# Antibody Fv design against a DUF4242 domain-containing protein

The target is a DUF4242 domain-containing protein from unclassified Mesorhizobium.

Target sequence: MQKYIIERAIPKVGTFEREQLREASRVSNTVLAELGPEIQWVESFVAEDKTFCVYLAKDEEIIQRHAKMSGFPATKITQVKRLFDPTTAHAGA

Starting heavy chain (HC) and light chain (LC), each numbered sequentially: VH: EVQLVESGGGLVQPGGSLRLSCAASGFDFEDDYMNWVRQAPGKGLEWVGFIRNAAQGGTTEYSTSVKGRFTISRDNSKNTLYLQMNSLRAEDTAVYYCARRGLPLYLDFWGQGTLVTVSS VL: DIQMTQSPSSLSASVGDRVTITCRASSSVLFLHWYQQKPGKAPKLLIYDANYLQSGVPSRFSGSGSGTDYTLTISSLQPEDFATYYCQQYYDDIYTFGQGTKLEIK

The predicted pose of the binder on its target:
């Protein structure tokens, strides 16, 4: 499974109330359950007019299928190659 | 208050053309996908097509029954949805509704419809 | 395309009756919705995603089902429920409606 960051252009998403996000999550989870174990939603970051969604998935194709089934756009899909953080400067990096 | 008002229906001969309009108010029209759905007299609902919002580039999808003959467009500055119908056939006779997409992929608000009659 | 078949095509019932309308899909669908259309009026969203009531819909309406088989139930039929009912799904950029069920009051 590869890690991806999906940008979704959703106008005014930064103003969504908690209930709207709850409904969006429910819809996404319904689609994920249908698609099975080759796609997993990790978390999403909500900006003013877009979201950044972190997924584990077999490939880009299943991410596109999730977008088509849910109605949420997949505006840009970027594969994550590696992570680094402040601890990377230390032993074992 | 969300309102959708269709206009432009009428009588047209086979092979003719007609443009329908749908005036939208009470919501941020440019942020929503919009649909056309039709209903032949005494018959059921048939989806015609949709147009995506500005953020998705305003791209369109059509049912196979109208693809190549009908064109959906929008003018976000006028909060108006359009349906250009060309090469009209008798089977295109219907009441045409505009409708707003909600999620998960339903049509939550509908206009009152406008009648198109294609007859010699 | 997924075909949606409603049963019955029409029915008559009395005020106070329990009425059940079914919708069967040719293959499994994910989000099934129900609409009510009264004569001379536009359709109105009634139930979304199988069993969630749209705002303003009376609690006598309910929905159930998953996969290919879905039902709409009216627990105690009222005179204003005289209408045609449609199910609807979406798959691969195509919306599909059932052929409709006409409900008449005896």
């Amino acid at each position: 499974m590869q890690k991806y960051i999906i940008e979704r252009a959703i106008p005014k998403v930064g103003t969504f109330e908690r209930e709207q996000l709850r409904e969006a999550s429910r819809v996404s989870n319904t689609v994920l359950a249908e698609l099975g174990p080759e796609i997993q939603w990790v978390e999403s970051f909500v900006a003013e007019d877009k979201t950044f969604c972190v997924y584990l998935a077999k490939d880009e194709e299943i991410i596109q299928r999730h977008a088509k089934m849910s109605g949420f756009p997949a505006t840009k899909i970027t594969q994550v190659k590696r992570l680094f953080d402040p601890t990377t400067a230390h032993a074992g990096a | 208050e969300v309102q959708l008002v269709e206009s432009g229906g009428g009588l047209v001969q086979p092979g003719g053309s007609l443009r329908l309009s749908c005036a939208a108010s009470g919501f941020d029209f440019e942020d929503d996908y919009m649909n056309w759905v039709r209903q032949a007299p005494g018959k059921g609902l048939e989806w015609v097509g949709f147009i995506r919002n500005a953020a998705q580039g305003g791209t369109t999808e059509y049912s196979t029954s109208v693809k190549g003959r009908f064109t959906i467009s929008r003018d976000n500055s006028k909060n108006t949805l359009y349906l250009q119908m060309n090469s009209l056939r008798a089977e295109d006779t219907a009441v045409y509704y505009c409708a707003r997409r909600g999620l998960p992929l339903y049509l939550d608000f509908w206009g009152q419809g406008t009648l198109v009659t294609v007859s010699s | 395309d997924i075909q949606m078949t409603q049963s019955p095509s029409s029915l008559s019932a009395s005020v106070g009756d329990r009425v059940t309308i079914t919708c069967r899909a040719s293959s499994s669908v994910l989000f099934l919705h129900w609409y009510q259309q009264k004569p001379g009026k536009a359709p109105k969203l009634l139930i979304y995603d199988a069993n969630y009531l749209q705002s303003g819909v009376p609690s006598r309406f309910s929905g159930s089902g998953s996969g290919t088989d879905y039902t709409l139930t009216i627990s105690s039929l009222q005179p204003e429920d005289f209408a045609t009912y449609y199910c609807q799904q979406y798959y691969d950029d195509i919306y599909t409606f059932g052929q409709g069920t006409k409900l008449e009051i005896k």

All structures and substitution effects here come from computational prediction, not from measurement.

## 1. HC R101S

Consider HC R101S, which is predicted to worsen binding. HC Arg101, in CDR-H3, hydrogen-bonds to the backbone of target Gly71, while serine, probably too short to reach, makes no lasting contact. CDR-L3 picks up contacts with target Lys68 and Met69, but LC Asp93 loses its salt bridge to Lys68. The starting design remains the running best.

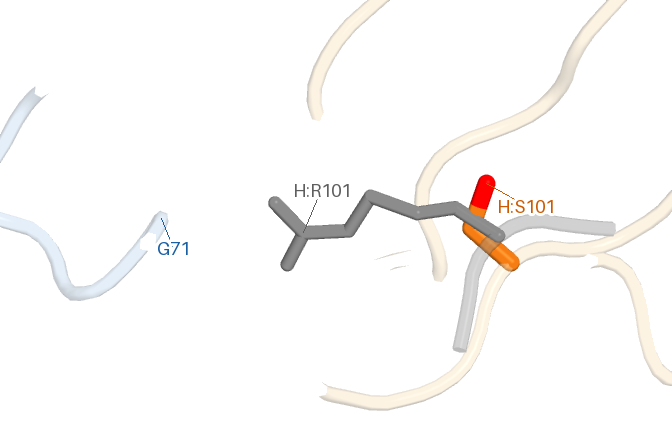
HC R101S beside target Gly71, with the old side chain in gray, the new one in orange and target residues in blue. These views use one predicted model apiece and draw its polar contacts as dashes; the description keeps to bonds found in a majority of the models.

## 2. LC F31Y

LC F31Y is a heavy loser for predicted binding. LC Phe31, in CDR-L1, rests on Val27, Thr30 and Val31 of a target helix. With tyrosine, the binder cannot be placed reliably. The added hydroxyl may be hard to accommodate on this largely nonpolar patch.

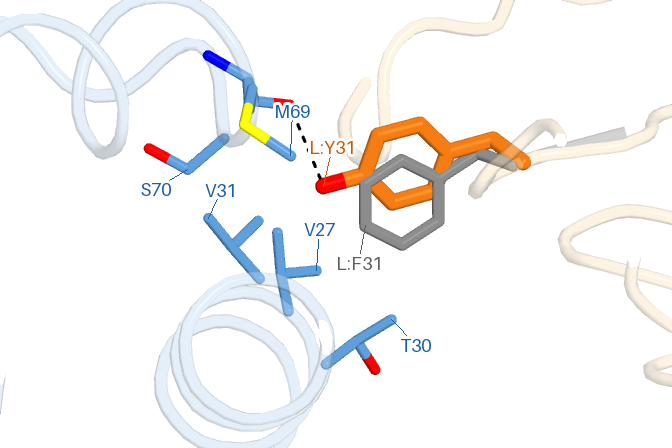
LC F31Y with target Val27, Thr30, Val31, Met69 and Ser70.

## 3. HC A55M

With HC A55M, the binder is expected to grip the target far worse. HC Ala55, in CDR-H2, sits against Pro11 in a target loop, and the methionine variant has no dependable docked position. A methyl group may be about all that fits here.

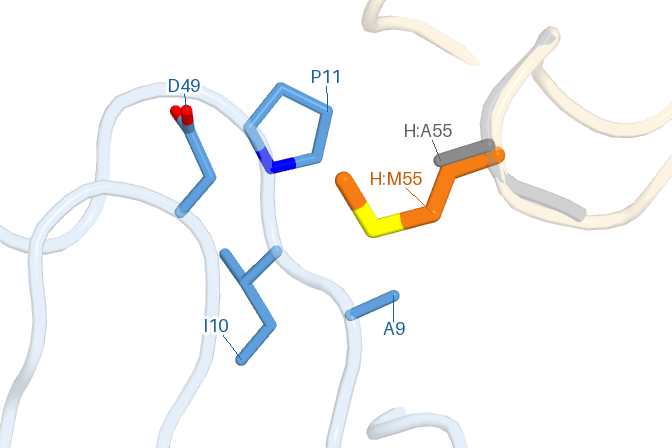
HC A55M laid onto the earlier design's pose, near target Ala9, Ile10, Pro11 and Asp49.

## 4. LC F31L

Computationally, the binder carrying LC F31L compares very unfavorably with the running best. Leucine keeps the position hydrophobic, yet no trustworthy binding mode emerges. Together with the tyrosine result, this suggests that target Val27, Thr30 and Val31 favor the flat, nonpolar ring of phenylalanine in particular.

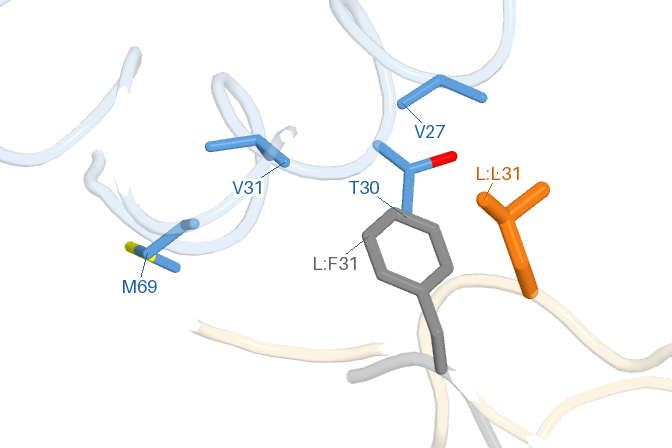
LC F31L with target Val27, Thr30, Val31 and Met69.

## 5. HC D31I

The substitution HC D31I makes the predicted hold on the target much looser. HC Asp31, in CDR-H1, lies against target Pro11 and forms a salt bridge with Lys12. With isoleucine, the binder's placement becomes uncertain. A hydrophobic side chain could suit the proline, but it leaves the lysine without this charge partner, which is the likely cost.

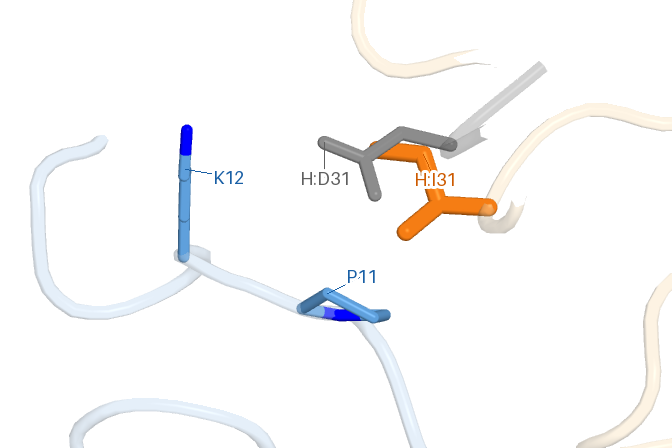
HC D31I beside target Pro11 and Lys12.

## 6. LC L30F

Consider LC L30F, which sharply worsens predicted binding. LC Leu30, in CDR-L1, nestles among target Val31, Glu34 and Met69. The phenylalanine variant yields no convincing complex, perhaps because a rigid ring cannot follow the contours that leucine fits.

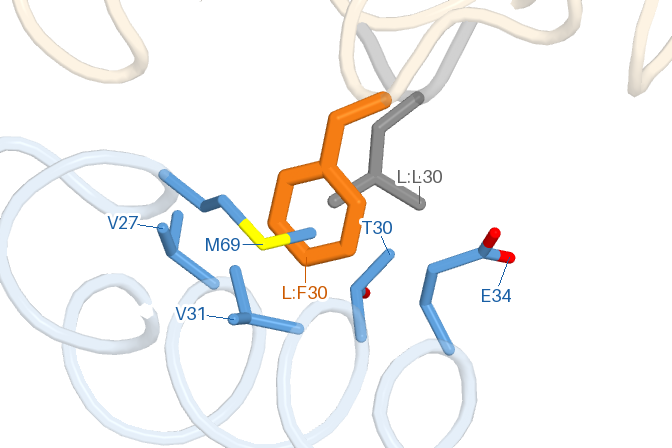
LC L30F laid onto the earlier design's pose, near target Val27, Thr30, Val31, Glu34 and Met69.

## 7. LC D93N

LC D93N comes out as a major loser for modelled binding. LC Asp93, in CDR-L3, forms a salt bridge with target Lys68, and with asparagine the docking is unresolved. Asparagine keeps nearly the same shape but drops the charge, so negative charge near this lysine appears to matter in the starting design.

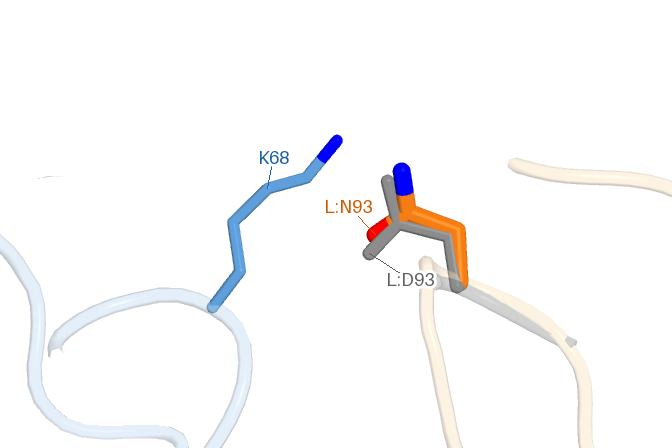
LC D93N laid onto the earlier design's pose, beside target Lys68.

## 8. LC D92W

With LC D92W, the binder is predicted to grip the target far worse. LC Asp92 also pairs with target Lys68, and the tryptophan variant finds no reliable position. The substitution removes a charge and adds a bulky ring beside a target helix, and either could be responsible.

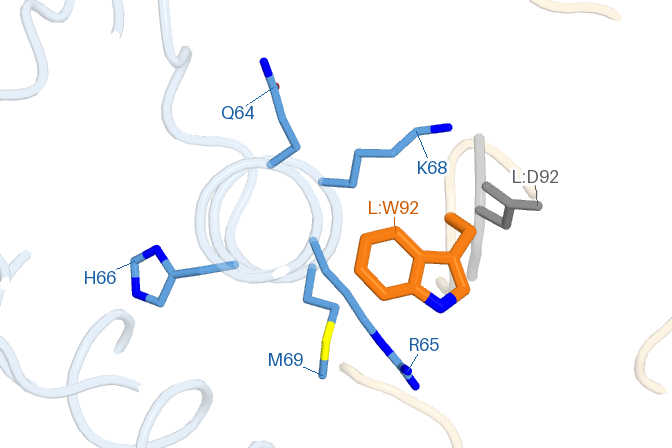
LC D92W laid onto the earlier design's pose, near target Gln64, Arg65, His66, Lys68 and Met69.

## 9. LC D92A

Computationally, the binder carrying LC D92A binds less favorably than the running best. Alanine gives up the salt bridge to target Lys68 and makes no persistent contact in its place. The drop is smaller than with tryptophan, suggesting that losing the aspartate has a cost and that bulk adds to it.

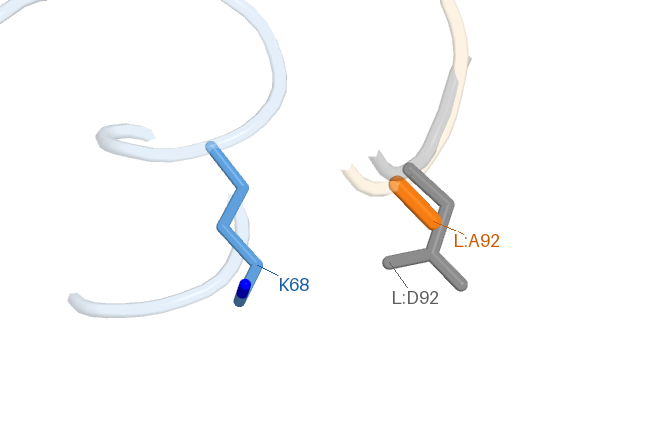
LC D92A beside target Lys68.

## 10. HC Q56N

The substitution HC Q56N makes the predicted hold on the target tighter. HC Gln56, in CDR-H2, hydrogen-bonds to the backbone of target Ala9 and leans on Pro73. Asparagine keeps these contacts and adds a hydrogen bond to target Thr75. The shorter side chain seems to place its amide well for both strand residues, Ala9 and Thr75. Elsewhere, HC Leu105 comes into contact with target Gly71. This variant becomes the running best.

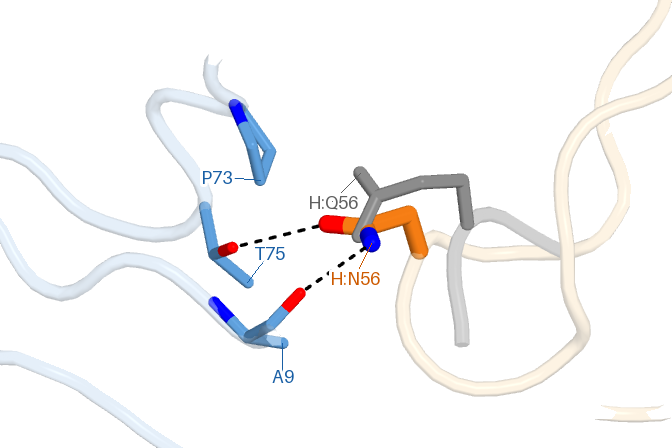
HC Q56N with target Ala9, Pro73 and Thr75.

## 11. HC L103G

Consider HC L103G, which is expected to worsen binding greatly. HC Leu103, in CDR-H3, covers Gly71 and Phe72 in a target loop. With glycine, no dependable complex is predicted. Removing the side chain takes away hydrophobic contact and may also make CDR-H3 too flexible.

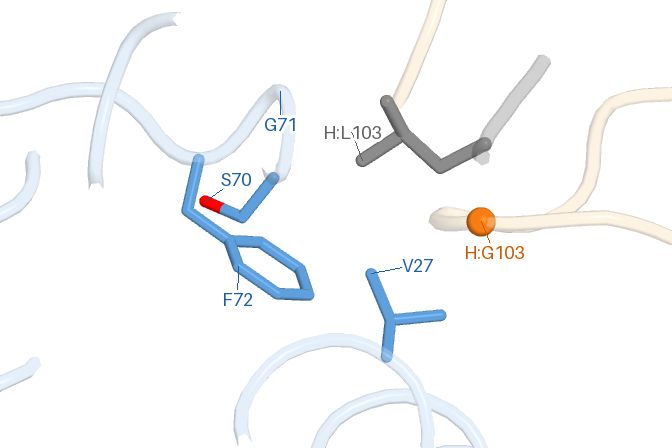
HC L103G with target Val27, Ser70, Gly71 and Phe72.

## 12. LC L30P

LC L30P is a loser for predicted binding. Where leucine sits firmly against target Val31, Glu34 and Met69, proline only grazes Thr30, Glu34 and Met69. LC Tyr91 gains contact with target Met69, but LC Asp92 and Asp93 lose their salt bridges to Lys68. With phenylalanine also disfavored, the site seems to suit a medium-sized aliphatic side chain with leucine's reach.

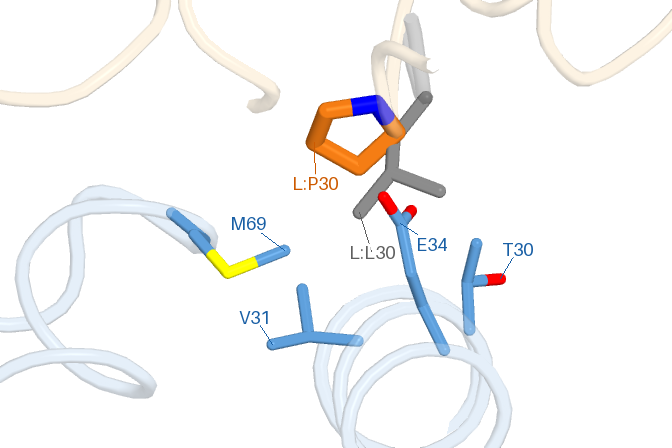
LC L30P with target Thr30, Val31, Glu34 and Met69.

## 13. LC F31G

With LC F31G, the modelled binder grips the target far worse. Glycine leaves no side chain to cover target Val27, Thr30 and Val31, and the binder has no well-defined placement. This supports the idea that the phenylalanine ring anchors CDR-L1 on the helix.

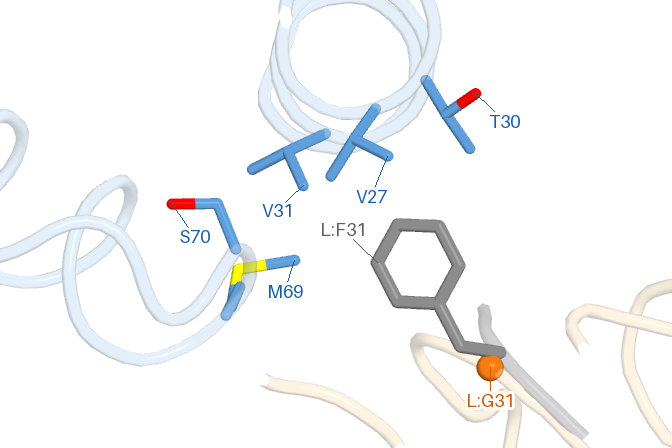
LC F31G laid onto the earlier design's pose, near target Val27, Thr30, Val31, Met69 and Ser70.

## 14. HC L105F

Computationally, the binder carrying HC L105F binds far less favorably than the running best. At this CDR-H3 position, phenylalanine touches target Ser70 and Gly71 just as leucine does, so its own contacts do not explain the drop. However, HC Arg101 loses its hydrogen bond to the target Gly71 backbone, and LC Asp92 loses its salt bridge to Lys68. The larger ring may push its neighbors out of place.

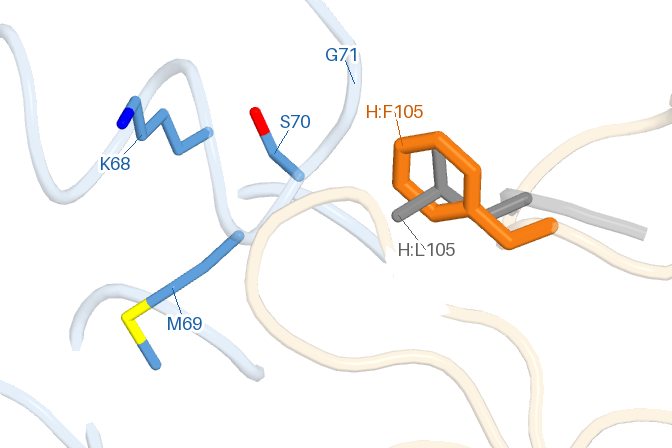
HC L105F with target Lys68, Met69, Ser70 and Gly71.

## 15. HC P104F

The substitution HC P104F tightens the predicted hold on the target. HC Pro104, in CDR-H3, touches target Val27, whereas phenylalanine reaches Glu23, Ala24 and Phe72. The ring probably fills nonpolar space between the helix and the Phe72 loop.

Neighboring contacts change too. HC Leu103 gains target Ile10 and Phe16, and HC Tyr106 forms a hydrogen bond to Glu23. HC Leu103 and Leu105 lose contact with target Gly71, and LC Asp92 loses its salt bridge to Lys68, which is evidently dispensable here. This variant, which also carries HC Q56N, becomes the running best.

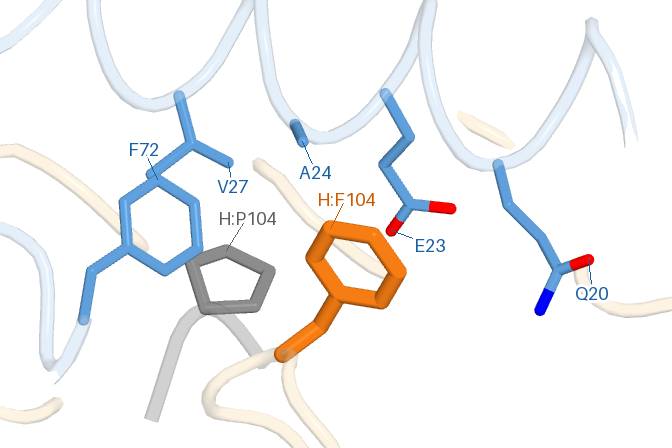
HC P104F with target Gln20, Glu23, Ala24, Val27 and Phe72.

## 16. LC F31Y

Consider LC F31Y on the updated running best, where it is predicted to worsen binding. The penalty is milder than in variant 2. Tyrosine keeps target Val27 but trades Thr30 and Val31 for contact with Ser70 and a hydrogen bond to its backbone.

HC Phe104 gains contact with target Gln20, while the LC Leu30 backbone and LC Tyr52 hydrogen-bond to target Arg26 and Glu19, respectively. Meanwhile, HC Arg101 loses its bond to target Gly71, and HC Leu103 leaves Ile10 and Phe72. Satisfying the hydroxyl seems to cost more in nonpolar contact than it returns.

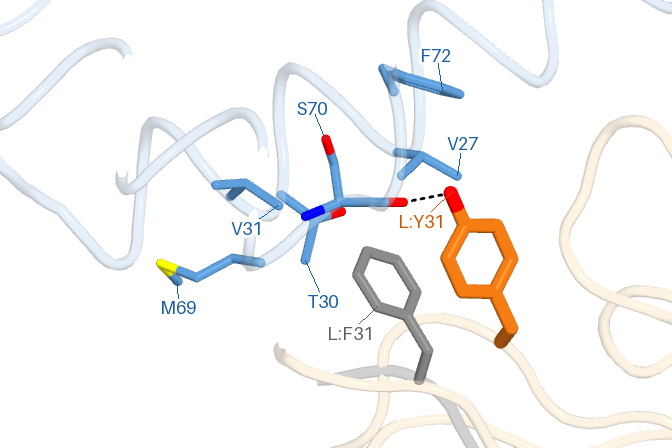
LC F31Y with target Val27, Thr30, Val31, Met69, Ser70 and Phe72.

## 17. HC Y106N

HC Y106N counts as a heavy loser for computed binding. HC Tyr106, in CDR-H3, lies against target Glu23 and hydrogen-bonds to it, while asparagine keeps no stable contact. The binder shifts, HC Leu103 loses target Ile10 and Phe16, and HC Phe104 loses Ala24. Tyrosine's long reach likely braces the loop in a way that a short amide cannot.

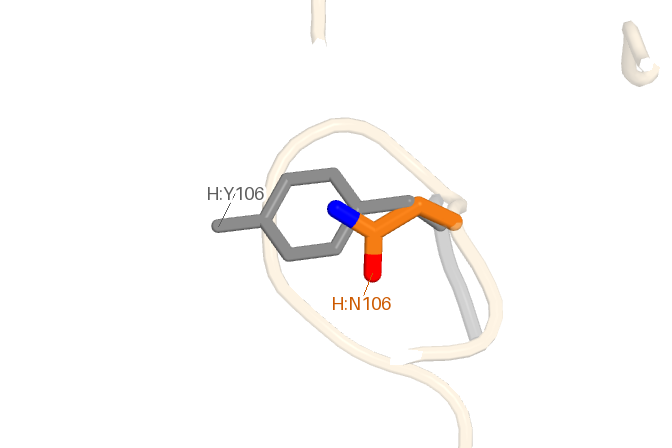
HC Y106N with the old binder laid onto the new pose, where no target residue is close enough to be drawn.

## 18. HC L105P

With HC L105P, the binder is predicted to grip the target better. Leucine rests on target Ser70 and proline only brushes it, so the benefit probably arises elsewhere. HC Phe104 gains contact with target Val27, and LC Asp92 forms a backbone-to-backbone hydrogen bond with Lys68. LC Tyr91 and Asp92 lose, respectively, a hydrogen bond and a salt bridge to target Arg65.

Given the phenylalanine result at this position, a compact residue that stiffens CDR-H3 may serve better than a large one. This variant becomes the running best.

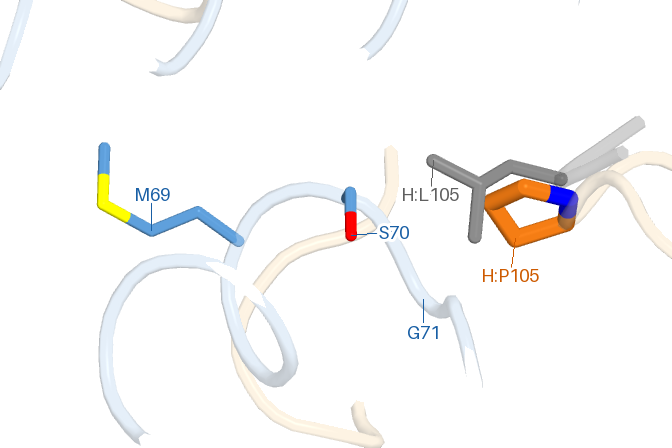
HC L105P with target Met69, Ser70 and Gly71.

## Final design

The best design overall carries HC Q56N, P104F and L105P, with the LC unchanged. It is predicted to bind far better than the starting design, and its interface is modelled with confidence.

Final sequences: VH: EVQLVESGGGLVQPGGSLRLSCAASGFDFEDDYMNWVRQAPGKGLEWVGFIRNAANGGTTEYSTSVKGRFTISRDNSKNTLYLQMNSLRAEDTAVYYCARRGLFPYLDFWGQGTLVTVSS VL: DIQMTQSPSSLSASVGDRVTITCRASSSVLFLHWYQQKPGKAPKLLIYDANYLQSGVPSRFSGSGSGTDYTLTISSLQPEDFATYYCQQYYDDIYTFGQGTKLEIK

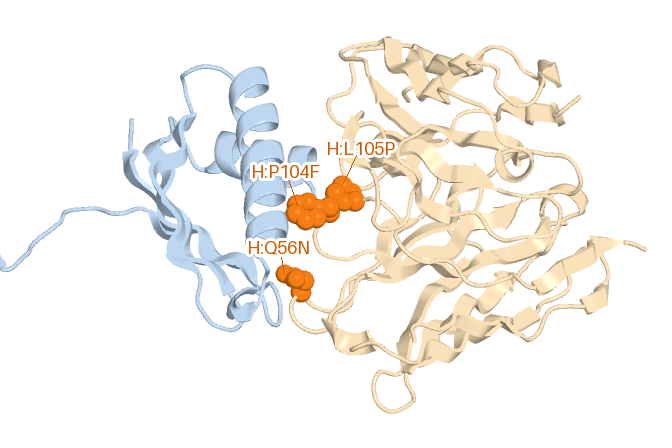
The whole final complex, with the target in pale blue, the binder in pale orange and the side chains that differ from the start as orange spheres.

## What the target wants from a binder

The predictions favor well-fitted hydrophobic side chains along the target's Glu23 to Glu34 helix and the nearby loops. LC Phe31 covers target Val27, Thr30 and Val31, with the aliphatic LC Leu30 beside it. HC Phe104 spans the helix and target Phe72, and HC Leu103 meets Ile10 and Phe72. Compact residues are preferred at HC 55, where alanine faces target Pro11, and at HC 105, where proline does best.

Around this core, the favored polar residues match their partners in length and charge. HC Asn56 bonds to target Ala9 and Thr75, HC Arg101 to the Gly71 backbone, and HC Tyr106 to Glu23. HC Asp31 pairs with target Lys12. Aspartate is also preferred at LC 92 and 93, although both were tested only in the starting design and their salt bridges to target Lys68 are absent from the final one.

The predictions argue against adding bulk at HC 55, HC 105, LC 30 or LC 92, and against shortening HC Arg101, Leu103, Tyr106 or LC Leu30. They also disfavor neutralizing the aspartates at HC 31, LC 92 and LC 93, and replacing LC Phe31, even with a residue as similar as tyrosine.